# Antibody mutations and predicted binding to poly(3-hydroxyalkanoate) depolymerase

The target is poly(3-hydroxyalkanoate) depolymerase from Bacillales: MNRQEITAVIIKNLYEIVPELEGRELRPEDRLSDLGLNSIDRADLISMVMEDLSLLQNQRSQFVGMSSIGELADGFLGKL

The starting antibody Fv, numbered sequentially along each chain: VH: QVQLVQSGAEVKKPGASVKVSCKASGYTFNDFSINWMRQAPGQGLEWMGYIITSFGVPKYADKFQGRVTFTLDTSISTAYMELSRLRSDDTAVYYCARPLEGSAAYAYWGQGTLVTVSS VL: DVVMTQSPLSLPVTLGQPASISCRSSQSLVSPNLENRLHWYLQKPGQSPQLLIYKASNRASGVPDRFSGSGSGTDFTLKISRVEAEDVGVYYCMQYLGRNKTFGQGTKLEIK

The predicted pose of the binder on its target:
């Protein structure tokens, strides 16, 4: 998978957690906290994306410090 | 001013497919999702799903998963909905819509496209 | 899925009189931000739907102030303080909480 495909998976899961984002422009530099995700939502996002990418959940801790859509996409790209 | 203009009415036979277009103008196409709804004659509104235009990412309502496909041609600010394996109960007016900023409130609707499925 | 139930389904009203439409959801529609994930639409005869009220209580641009929305959680109300002839049509509530967005069955407002 390339960076764009991984970004699409992240975006799909973001909209399932925060449907209000349908009326907002999203960019790779957008920070998850600025999009309305609390710490539980961020953990859910990471787990949901890892499931969609078929990554083992024991790798999840590596993504916890990543704060933007683009940073997550790059992190996931590095594991695939 | 925001406008969504849809393709014209279609008559189809059961088992066929239909593709409805929705051309957007008056705003930056990639800034907002395009949602699809339908309305069977004399019935209420039914949400079919949306496509996230900036990334080309669709979400389909569970009922339509596997039969509907949303696509884009961003060069002409146009969204498409294709529904396959048509049945007579797919006869409906199909609408595209765009939300307000900061919500999933559909403030702008296309004029609707009547799709008639008859044998 | 979240089920939306409107009442009444048919609402004949005398011009100039108030009207009230109820919408109930099978689950609470309150978001983590304490906003209600509920919108109201009007479909006038022969027209596309139009947004009236978003997030339960906010009037959309161009909507007259005789329209108001209220309620929270599972019970929501749309009120028209004085019905005018142009208010004829079918009113729908819509939720956007879950995996599938759903509309109520609609309330047909008519002048009697």
């Amino acid at each position: 998978m390339n960076r764009q495909e991984i970004t699409a998976v992240i975006i799909k899961n973001l909209y399932e957690i925060v449907p209000e984002l349908e009326g907002r422009e999203l960019r790779p530099e957008d920070r998850l906290s600025d999009l309305g995700l609390n710490s539980i939502d961020r953990a859910d996002l990471i787990s949901m994306v890892m499931e969609d990418l078929s990554l083992l959940q024991n790798q999840r801790s590596q993504f916890v410090g990543m704060s933007s859509i683009g940073e997550l996409a790059d992190g996931f790209l590095g594991k695939l | 001013q925001v406008q969504l203009v849809q393709s014209g009415a279609e008559v189809k036979k059961p088992g066929a497919s239909v593709k409805v277009s929705c051309k957007a103008s008056g705003y930056t196409f990639n800034d907002f999702s395009i949602n699809w709804m339908r309305q069977a004659p004399g019935q209420g509104l039914e949400w079919m799903g949306y496509i996230i235009t900036s990334f080309g990412v669709p979400k389909y309502a569970d009922k339509f998963q596997g039969r509907v496909t949303f696509t884009l041609d961003t060069s002409i600010s146009t969204a498409y909905m294709e529904l396959s394996r048509l049945r007579s109960d797919d006869t409906a007016v199909y609408y595209c819509a765009r939300p307000l900023e900061g919500s999933a409130a559909y403030a702008y609707w296309g004029q609707g496209t009547l799709v008639t499925v008859s044998s | 899925d979240v089920v939306m139930t409107q009442s009444p389904l048919s609402l004949p009203v005398t011009l100039g009189q108030p009207a009230s439409i109820s919408c109930r959801s099978s689950q609470s529609l309150v978001s983590p931000n304490l906003e209600n994930r509920l919108h109201w639409y009007l479909q006038k005869p022969g027209q596309s739907p139009q947004l009236l009220i978003y997030k339960a209580s906010n009037r959309a641009s161009g909507v007259p102030d005789r329209f108001s929305g209220s309620g929270s959680g599972t019970d929501f109300t749309l009120k028209i303080s004085r019905v005018e002839a142009e208010d004829v049509g079918v009113y729908y509530c819509m939720q956007y909480l879950g995996r599938n967005k759903t509309f109520g069955q609609g309330t047909k407002l008519e002048i009697k």

All structures and binding outcomes here come from computed models of the complex, and none is measured.

## Trial 1: heavy-chain V57->A and L100->Q

Would heavy-chain V57->A with L100->Q hurt the antibody's grip on the target?

Prediction: Yes, binding is expected to be weaker than in the starting design, which remains the baseline. Heavy-chain V57 in CDR-H2 rests against the target's helical residues A8 and K12, while heavy-chain L100 in CDR-H3 only grazes target G23. The variant cannot be placed reliably on the target, so its contacts are unknown. Alanine may be too short to reach the helix, but either mutation could be responsible.

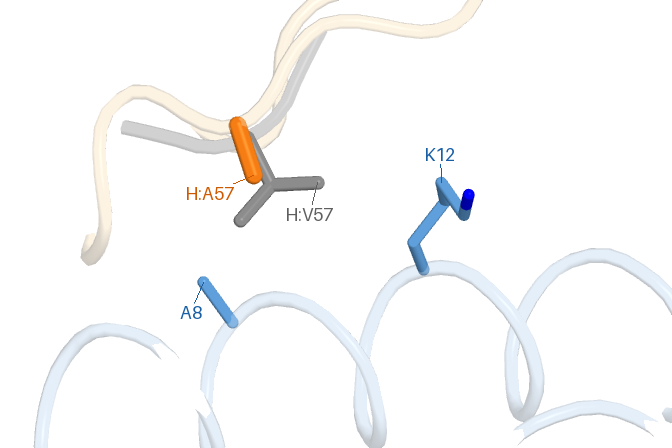
Heavy-chain V57->A beside target A8 and K12, with the old side chain gray, the new one orange and the target's residues blue. In every panel, a dashed line is a polar contact in that particular model; some don't hold up in repeat predictions, and the text doesn't count them.

## Trial 2: heavy-chain Y50->W

If heavy-chain Y50->W goes into the antibody, is the complex more or less stable?

Prediction: It should be about equally stable. Heavy-chain Y50 in CDR-H2 lies against target Y15 and E22, whereas tryptophan meets target K12 and Y15. The larger ring appears to trade one contact for another while keeping its aromatic partner. The baseline keeps tyrosine.

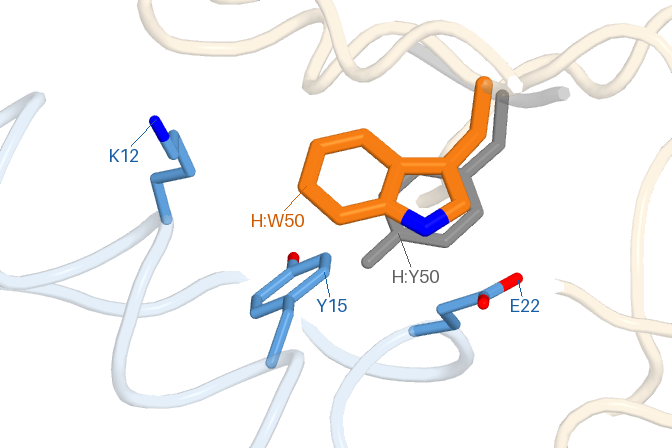
Heavy-chain Y50->W with target K12, Y15 and E22.

## Trial 3: heavy-chain D31->K and S103->T

Does the antibody bind better or worse after heavy-chain D31->K and S103->T?

Prediction: Better, according to the model. Heavy-chain D31 in CDR-H1 holds a negative charge near target E25, and the lysine that replaces it packs against that glutamate. In CDR-H3, heavy-chain S103 only skims target E20, E22 and G23, while threonine forms a backbone-to-backbone hydrogen bond with G23. Relief of charge repulsion and the added bond are both plausible causes, and this trial cannot separate them. Both mutations enter the baseline.

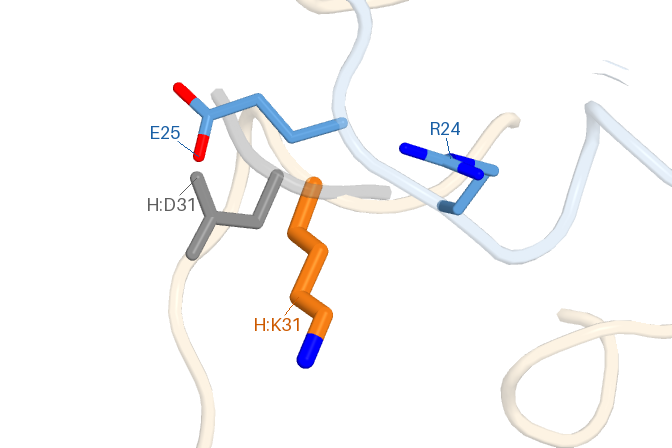
Heavy-chain D31->K with target R24 and E25.

## Trial 4: light-chain P32->T

What is the binding outcome of light-chain P32->T?

Prediction: Improved binding is expected. Light-chain P32 in CDR-L1 has no consistent contact with the target, but threonine hydrogen-bonds to target D41. Its hydroxyl can donate a hydrogen bond to a carboxylate, which proline cannot do. Next door, light-chain N33 gains a hydrogen bond to target N38, although light-chain Y96 loses its packing against target E20. The new polar contacts seem to outweigh that loss, and the mutation is carried forward.

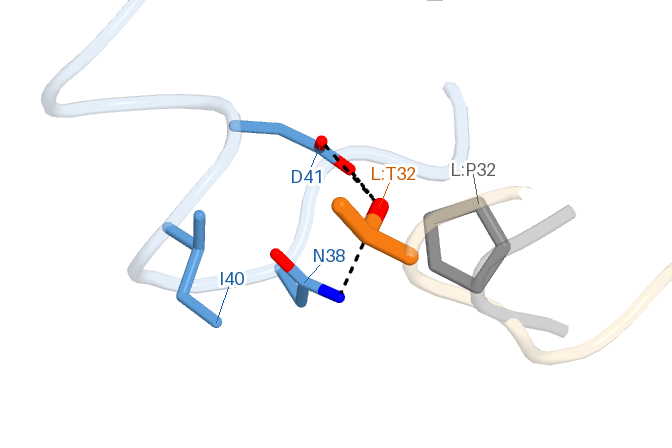
Light-chain P32->T with target N38, I40 and D41.

## Trial 5: heavy-chain S54->F and A104->H

Could heavy-chain S54->F with A104->H boost affinity for the target?

Prediction: No, the pair likely reduces binding sharply. In CDR-H2, heavy-chain S54 brushes target L26, and phenylalanine reaches on to target R27 and P28. In CDR-H3, heavy-chain A104 sits against target P19, while histidine makes only glancing contact with target E22 and G23.

Target E22 also loses its backbone hydrogen bond and packing with heavy-chain S33, and its hydrogen bond with heavy-chain N35. The extra bulk at one or both sites may pry the antibody away from this glutamate. Neither mutation is kept.

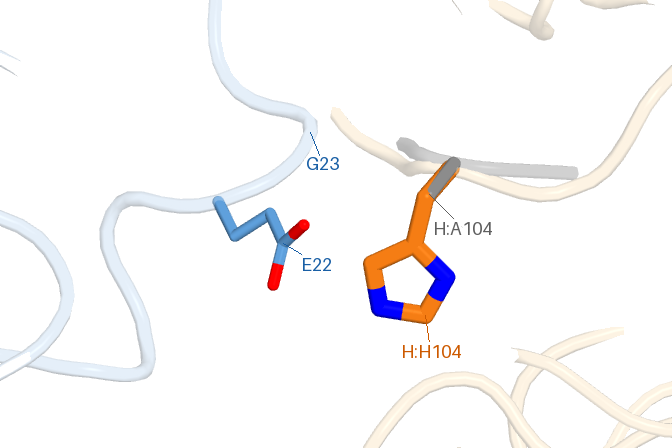
Heavy-chain A104->H with target E22 and G23, the old antibody superimposed on the new pose.

## Trial 6: heavy-chain S33->A

Would heavy-chain S33->A loosen the antibody's hold on the target?

Prediction: No, it is expected to tighten it. Heavy-chain S33 in CDR-H1 meets target E22 through packing, a backbone hydrogen bond and a side-chain hydrogen bond. Alanine keeps the packing and the backbone bond but lacks the hydroxyl. These contacts do not explain the gain, though they suggest the hydroxyl is dispensable. The baseline takes on alanine.

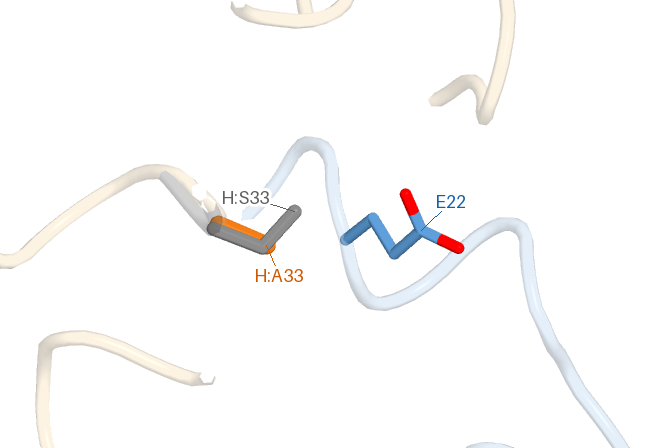
Heavy-chain S33->A with target E22.

## Trial 7: heavy-chain V57->D

With heavy-chain V57->D in place, is the complex more or less stable?

Prediction: Less stable, as modelled. Heavy-chain V57 packs against target A8, I11 and K12, whereas aspartate hardly reaches A8. Nearby, heavy-chain I52 loses contact with target I11, and heavy-chain F55 with target L26. A carboxylate is costly to remove from water and probably suits this largely nonpolar patch poorly, even with a target lysine close by. Valine stays in the baseline.

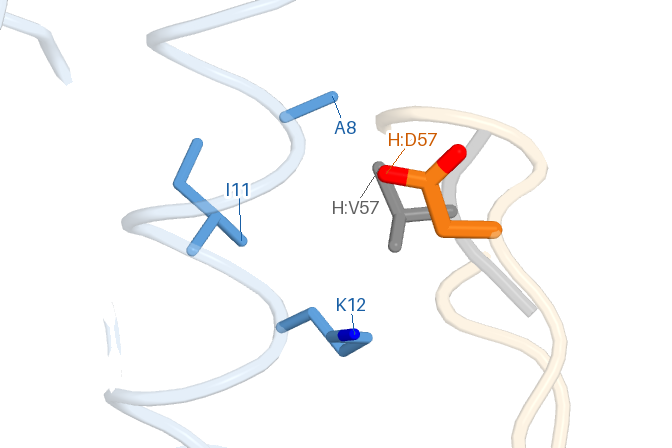
Heavy-chain V57->D with target A8, I11 and K12.

## Trial 8: light-chain Y96->F and R99->L

Is binding better or worse after light-chain Y96->F and R99->L?

Prediction: Worse, the model suggests. Both sites lie in CDR-L3. Light-chain Y96 rests on target P19, and phenylalanine contacts both P19 and E20. Light-chain residue 99 only grazes target E16, whether it is arginine or leucine.

Elsewhere, hydrogen bonds disappear between heavy-chain T103 and target G23 and between light-chain N33 and target N38, and heavy-chain A104 moves its packing from target P19 to E22. The cost may therefore be indirect, and it cannot be assigned to either mutation. The baseline is unchanged.

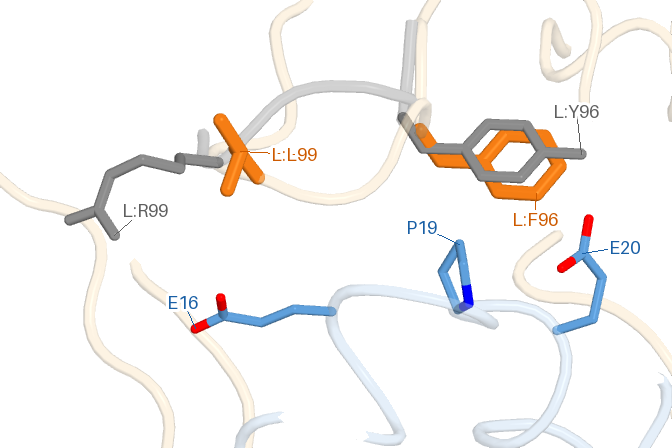
Light-chain Y96->F and R99->L with target E16, P19 and E20.

## Trial 9: heavy-chain Y50->W and light-chain R99->Y

How does binding respond to heavy-chain Y50->W with light-chain R99->Y?

Prediction: Binding is expected to be essentially unchanged. Tryptophan at heavy-chain position 50 keeps the tyrosine's contact with target Y15 but gives up target E22. Tyrosine at light-chain position 99 packs against target E16, which arginine scarcely reaches. The changes may offset each other, or each may matter little. Neither is carried forward.

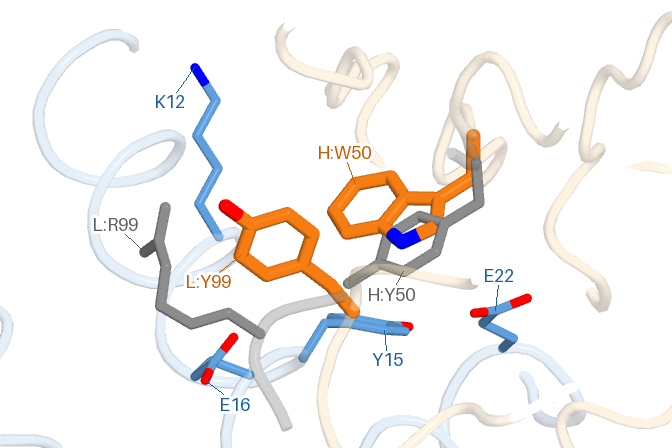
Heavy-chain Y50->W and light-chain R99->Y with target K12, Y15, E16 and E22.

## Trial 10: heavy-chain Y50->W and P99->I

Could heavy-chain Y50->W with P99->I raise affinity?

Prediction: No, a large drop in binding is likely. Heavy-chain residue 50 exchanges target Y15 and E22 for E16. Heavy-chain P99 in CDR-H3 fits against target E22 and G23, but isoleucine retains only E22. Contacts across CDR-H2 rearrange, with heavy-chain F55 leaving target T7 and L26 for A8, and a new salt bridge from light-chain R99 to target E16 does not make up the difference. Because the tryptophan is tolerated in trials 2 and 9, suspicion falls on the isoleucine. The baseline stands.

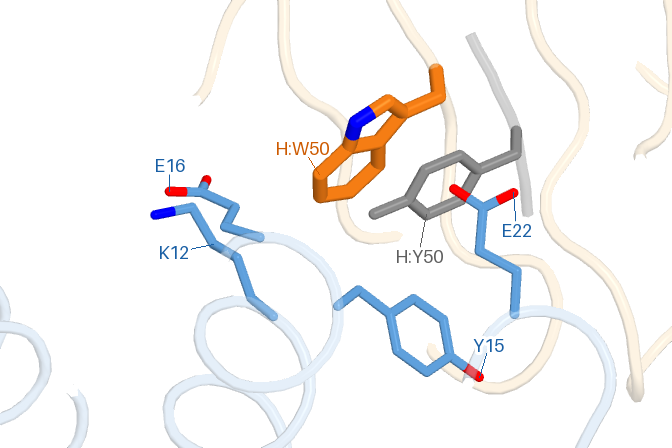
Heavy-chain Y50->W with target K12, Y15, E16 and E22.

## Trial 11: heavy-chain Y106->G and light-chain Y96->V

Would heavy-chain Y106->G with light-chain Y96->V hurt the antibody's grip?

Prediction: Yes, the pair is expected to weaken binding. Heavy-chain Y106 in CDR-H3 lightly touches target E22, and glycine makes no lasting contact. Valine at light-chain position 96 only skims target P19, where tyrosine packs, and light-chain N33 loses its hydrogen bond to target N38. Removing the rings may cost both contact surface and support for the loops, though their separate shares are unknown. Both tyrosines stay.

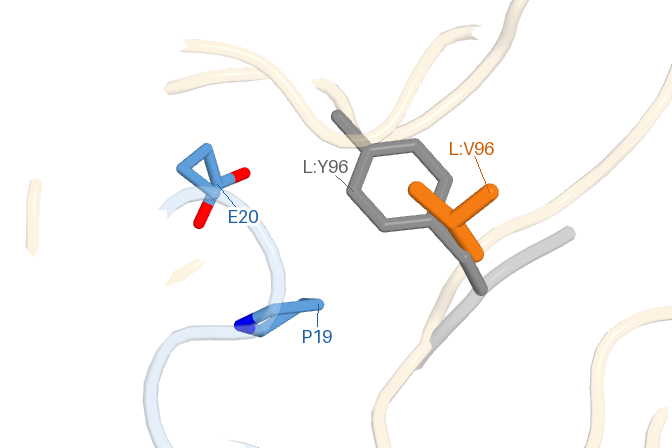
Light-chain Y96->V with target P19 and E20.

## Trial 12: heavy-chain P99->I

If heavy-chain P99->I goes in alone, is the complex more or less stable?

Prediction: Much less stable in the model. Isoleucine again keeps the proline's contact with target E22 and loses G23. Heavy-chain A33 also loses its backbone hydrogen bond to target E22, while heavy-chain F55 leaves target L26 and takes over from heavy-chain V57 at target A8. Proline's compact ring probably holds CDR-H3 in a shape that lets the target sit close. This mutation alone could account for trial 10, and the baseline keeps proline.

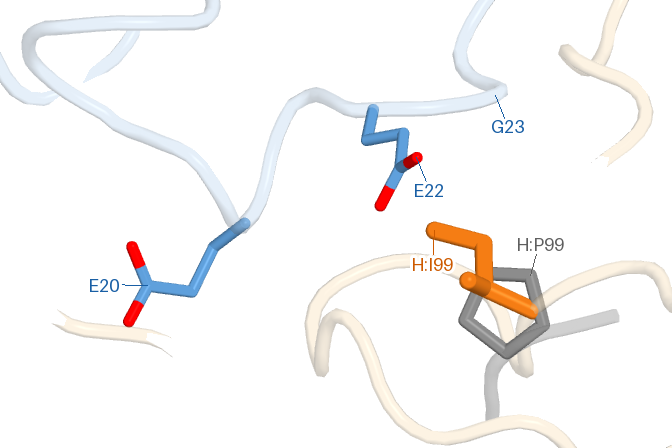
Heavy-chain P99->I with target E20, E22 and G23.

## Trial 13: heavy-chain N35->K and T103->I

Does the antibody bind better or worse after heavy-chain N35->K and T103->I?

Prediction: Far worse, as computed. In the baseline, heavy-chain N35 in CDR-H1 hydrogen-bonds to target E22, and heavy-chain T103 bonds to the backbone of target G23. The variant yields no dependable binding arrangement, so there are no new contacts to compare. Lysine may be too long for the asparagine's place despite its complementary charge, but the two mutations are not tested apart. Both are dropped.

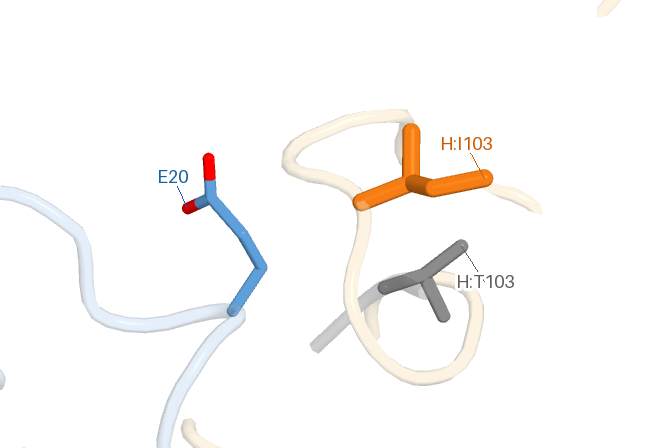
Heavy-chain T103->I with target E20.

## Trial 14: heavy-chain Y50->S and T103->L

What happens to binding with heavy-chain Y50->S and T103->L?

Prediction: Little change is expected. Serine at heavy-chain position 50 loses the tyrosine's packing against target E22, but still contacts target Y15 and adds a hydrogen bond to it. Leucine at heavy-chain position 103 preserves the backbone bond to target G23, so that bond evidently does not require threonine. Heavy-chain S54 also gains a hydrogen bond to the backbone of target L26. Both mutated sites appear tolerant, and the baseline stays as it is.

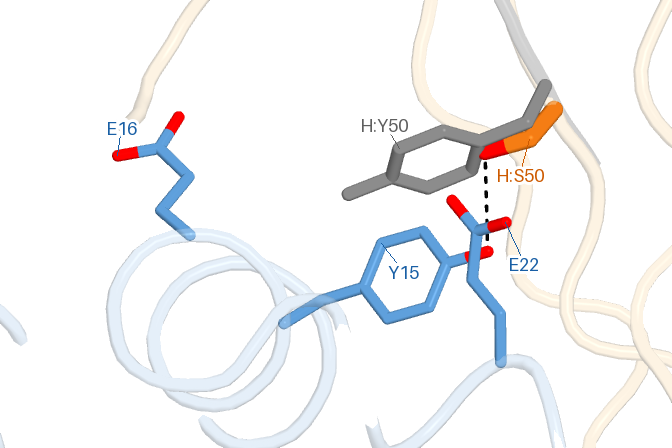
Heavy-chain Y50->S with target Y15, E16 and E22.

## Trial 15: heavy-chain Y50->W and light-chain Y96->V

Could heavy-chain Y50->W with light-chain Y96->V strengthen binding?

Prediction: No, modelled binding stays about level. The heavy-chain tryptophan keeps target Y15 and loses E22, while the light-chain valine retains only a faint contact with target P19. Light-chain N33 loses its bond to target N38. In possible compensation, heavy-chain Y106 gains a hydrogen bond to target E22, and light-chain E35 is no longer near the like charge of target E20. The result hints that heavy-chain Y106->G contributes to the decline in trial 11. Neither mutation joins the baseline.

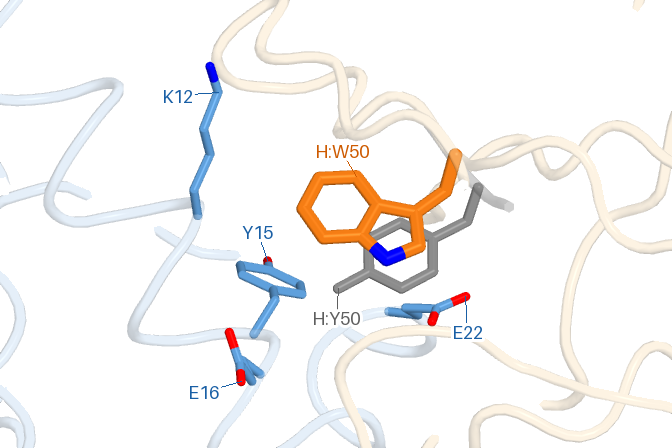
Heavy-chain Y50->W alongside target K12, Y15, E16 and E22.

## Trial 16: heavy-chain G102->K and A104->D

Would heavy-chain G102->K with A104->D loosen the antibody's hold?

Prediction: Yes, weaker binding is expected. Heavy-chain G102 in CDR-H3 bonds backbone to backbone with target G23, whereas lysine makes a backbone hydrogen bond with target E25. Heavy-chain residue 104 switches its packing from target P19 to G23.

The antibody shifts on the target. Despite some new contacts, including a hydrogen bond from heavy-chain Y50 to target E22, heavy-chain A33 loses both its packing and its backbone bond with that glutamate. One or both of the larger, charged side chains may fit the original arrangement poorly. The baseline keeps the small residues.

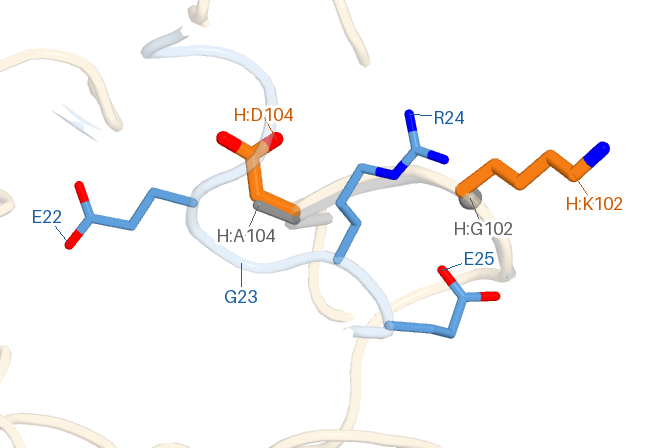
Heavy-chain A104->D and G102->K with target E22, G23, R24 and E25, the old antibody superimposed on the new pose.

## Trial 17: heavy-chain K31->S and F55->V

If heavy-chain K31->S and F55->V go in, is the complex more or less stable?

Prediction: More stable, according to the model. Serine at heavy-chain position 31 packs against target E25 as lysine does, suggesting that a positive charge is unnecessary there. In CDR-H2, heavy-chain F55 contacts target T7, I11 and L26, while valine settles against target A8 and I11.

Light-chain Y96 regains its packing with target E20, although heavy-chain V57 loses target A8 and I11, and light-chain N33 loses its bond to target N38. A compact nonpolar residue may suit the target's helix better, but neither mutation can be credited alone. Both are kept.

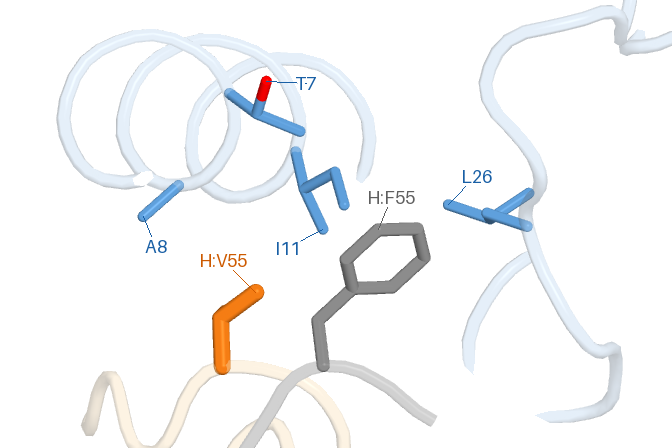
Heavy-chain F55->V with target T7, A8, I11 and L26.

## Which design ranks highest?

The design from trial 17 is predicted to bind far better than the start. It differs from the start by heavy-chain D31->S, S33->A, F55->V and S103->T, and light-chain P32->T.

Its sequence: VH: QVQLVQSGAEVKKPGASVKVSCKASGYTFNSFAINWMRQAPGQGLEWMGYIITSVGVPKYADKFQGRVTFTLDTSISTAYMELSRLRSDDTAVYYCARPLEGTAAYAYWGQGTLVTVSS VL: DVVMTQSPLSLPVTLGQPASISCRSSQSLVSTNLENRLHWYLQKPGQSPQLLIYKASNRASGVPDRFSGSGSGTDFTLKISRVEAEDVGVYYCMQYLGRNKTFGQGTKLEIK

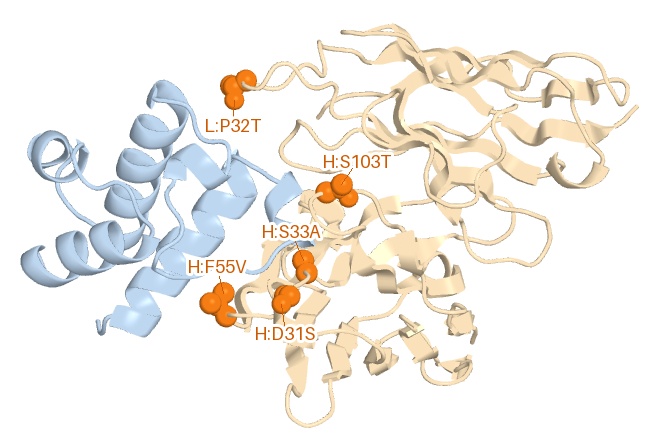
The whole final complex, with the target pale blue, the antibody pale orange and the side chains that differ from the start as orange spheres.

## What does this target want from a binder?

The predictions favor a close fit around target E22 and G23. Heavy-chain A33, G102 and T103 supply backbone hydrogen bonds there, and heavy-chain P99 packs against both residues. Target E22 also takes a hydrogen bond from heavy-chain N35 and a salt bridge from light-chain K101. The favored pattern on the heavy chain is proline at position 99, asparagine at 35, and small residues at 33, 102 and 104.

Along target A8, I11 and K12, the models favor aliphatic side chains, as in heavy-chain I52, V55 and V57. The target's other acidic residues are met by positive charges or hydrogen-bond donors: heavy-chain K59 at target E16, light-chain R37 and Y96 at target E20, and light-chain T32 at target D41. Heavy-chain position 50 is more permissive, with tyrosine, tryptophan and serine each able to meet target Y15.

The predictions argue most directly against isoleucine at heavy-chain position 99 and aspartate at heavy-chain position 57. With less certainty, because the evidence comes from paired mutations, they also discourage an acid at heavy-chain position 31, lysine at 35, bulky or charged residues at 102 and 104, and loss of the ring at 106. New contacts elsewhere do not rescue predicted binding in variants that lose the backbone bond to target E22.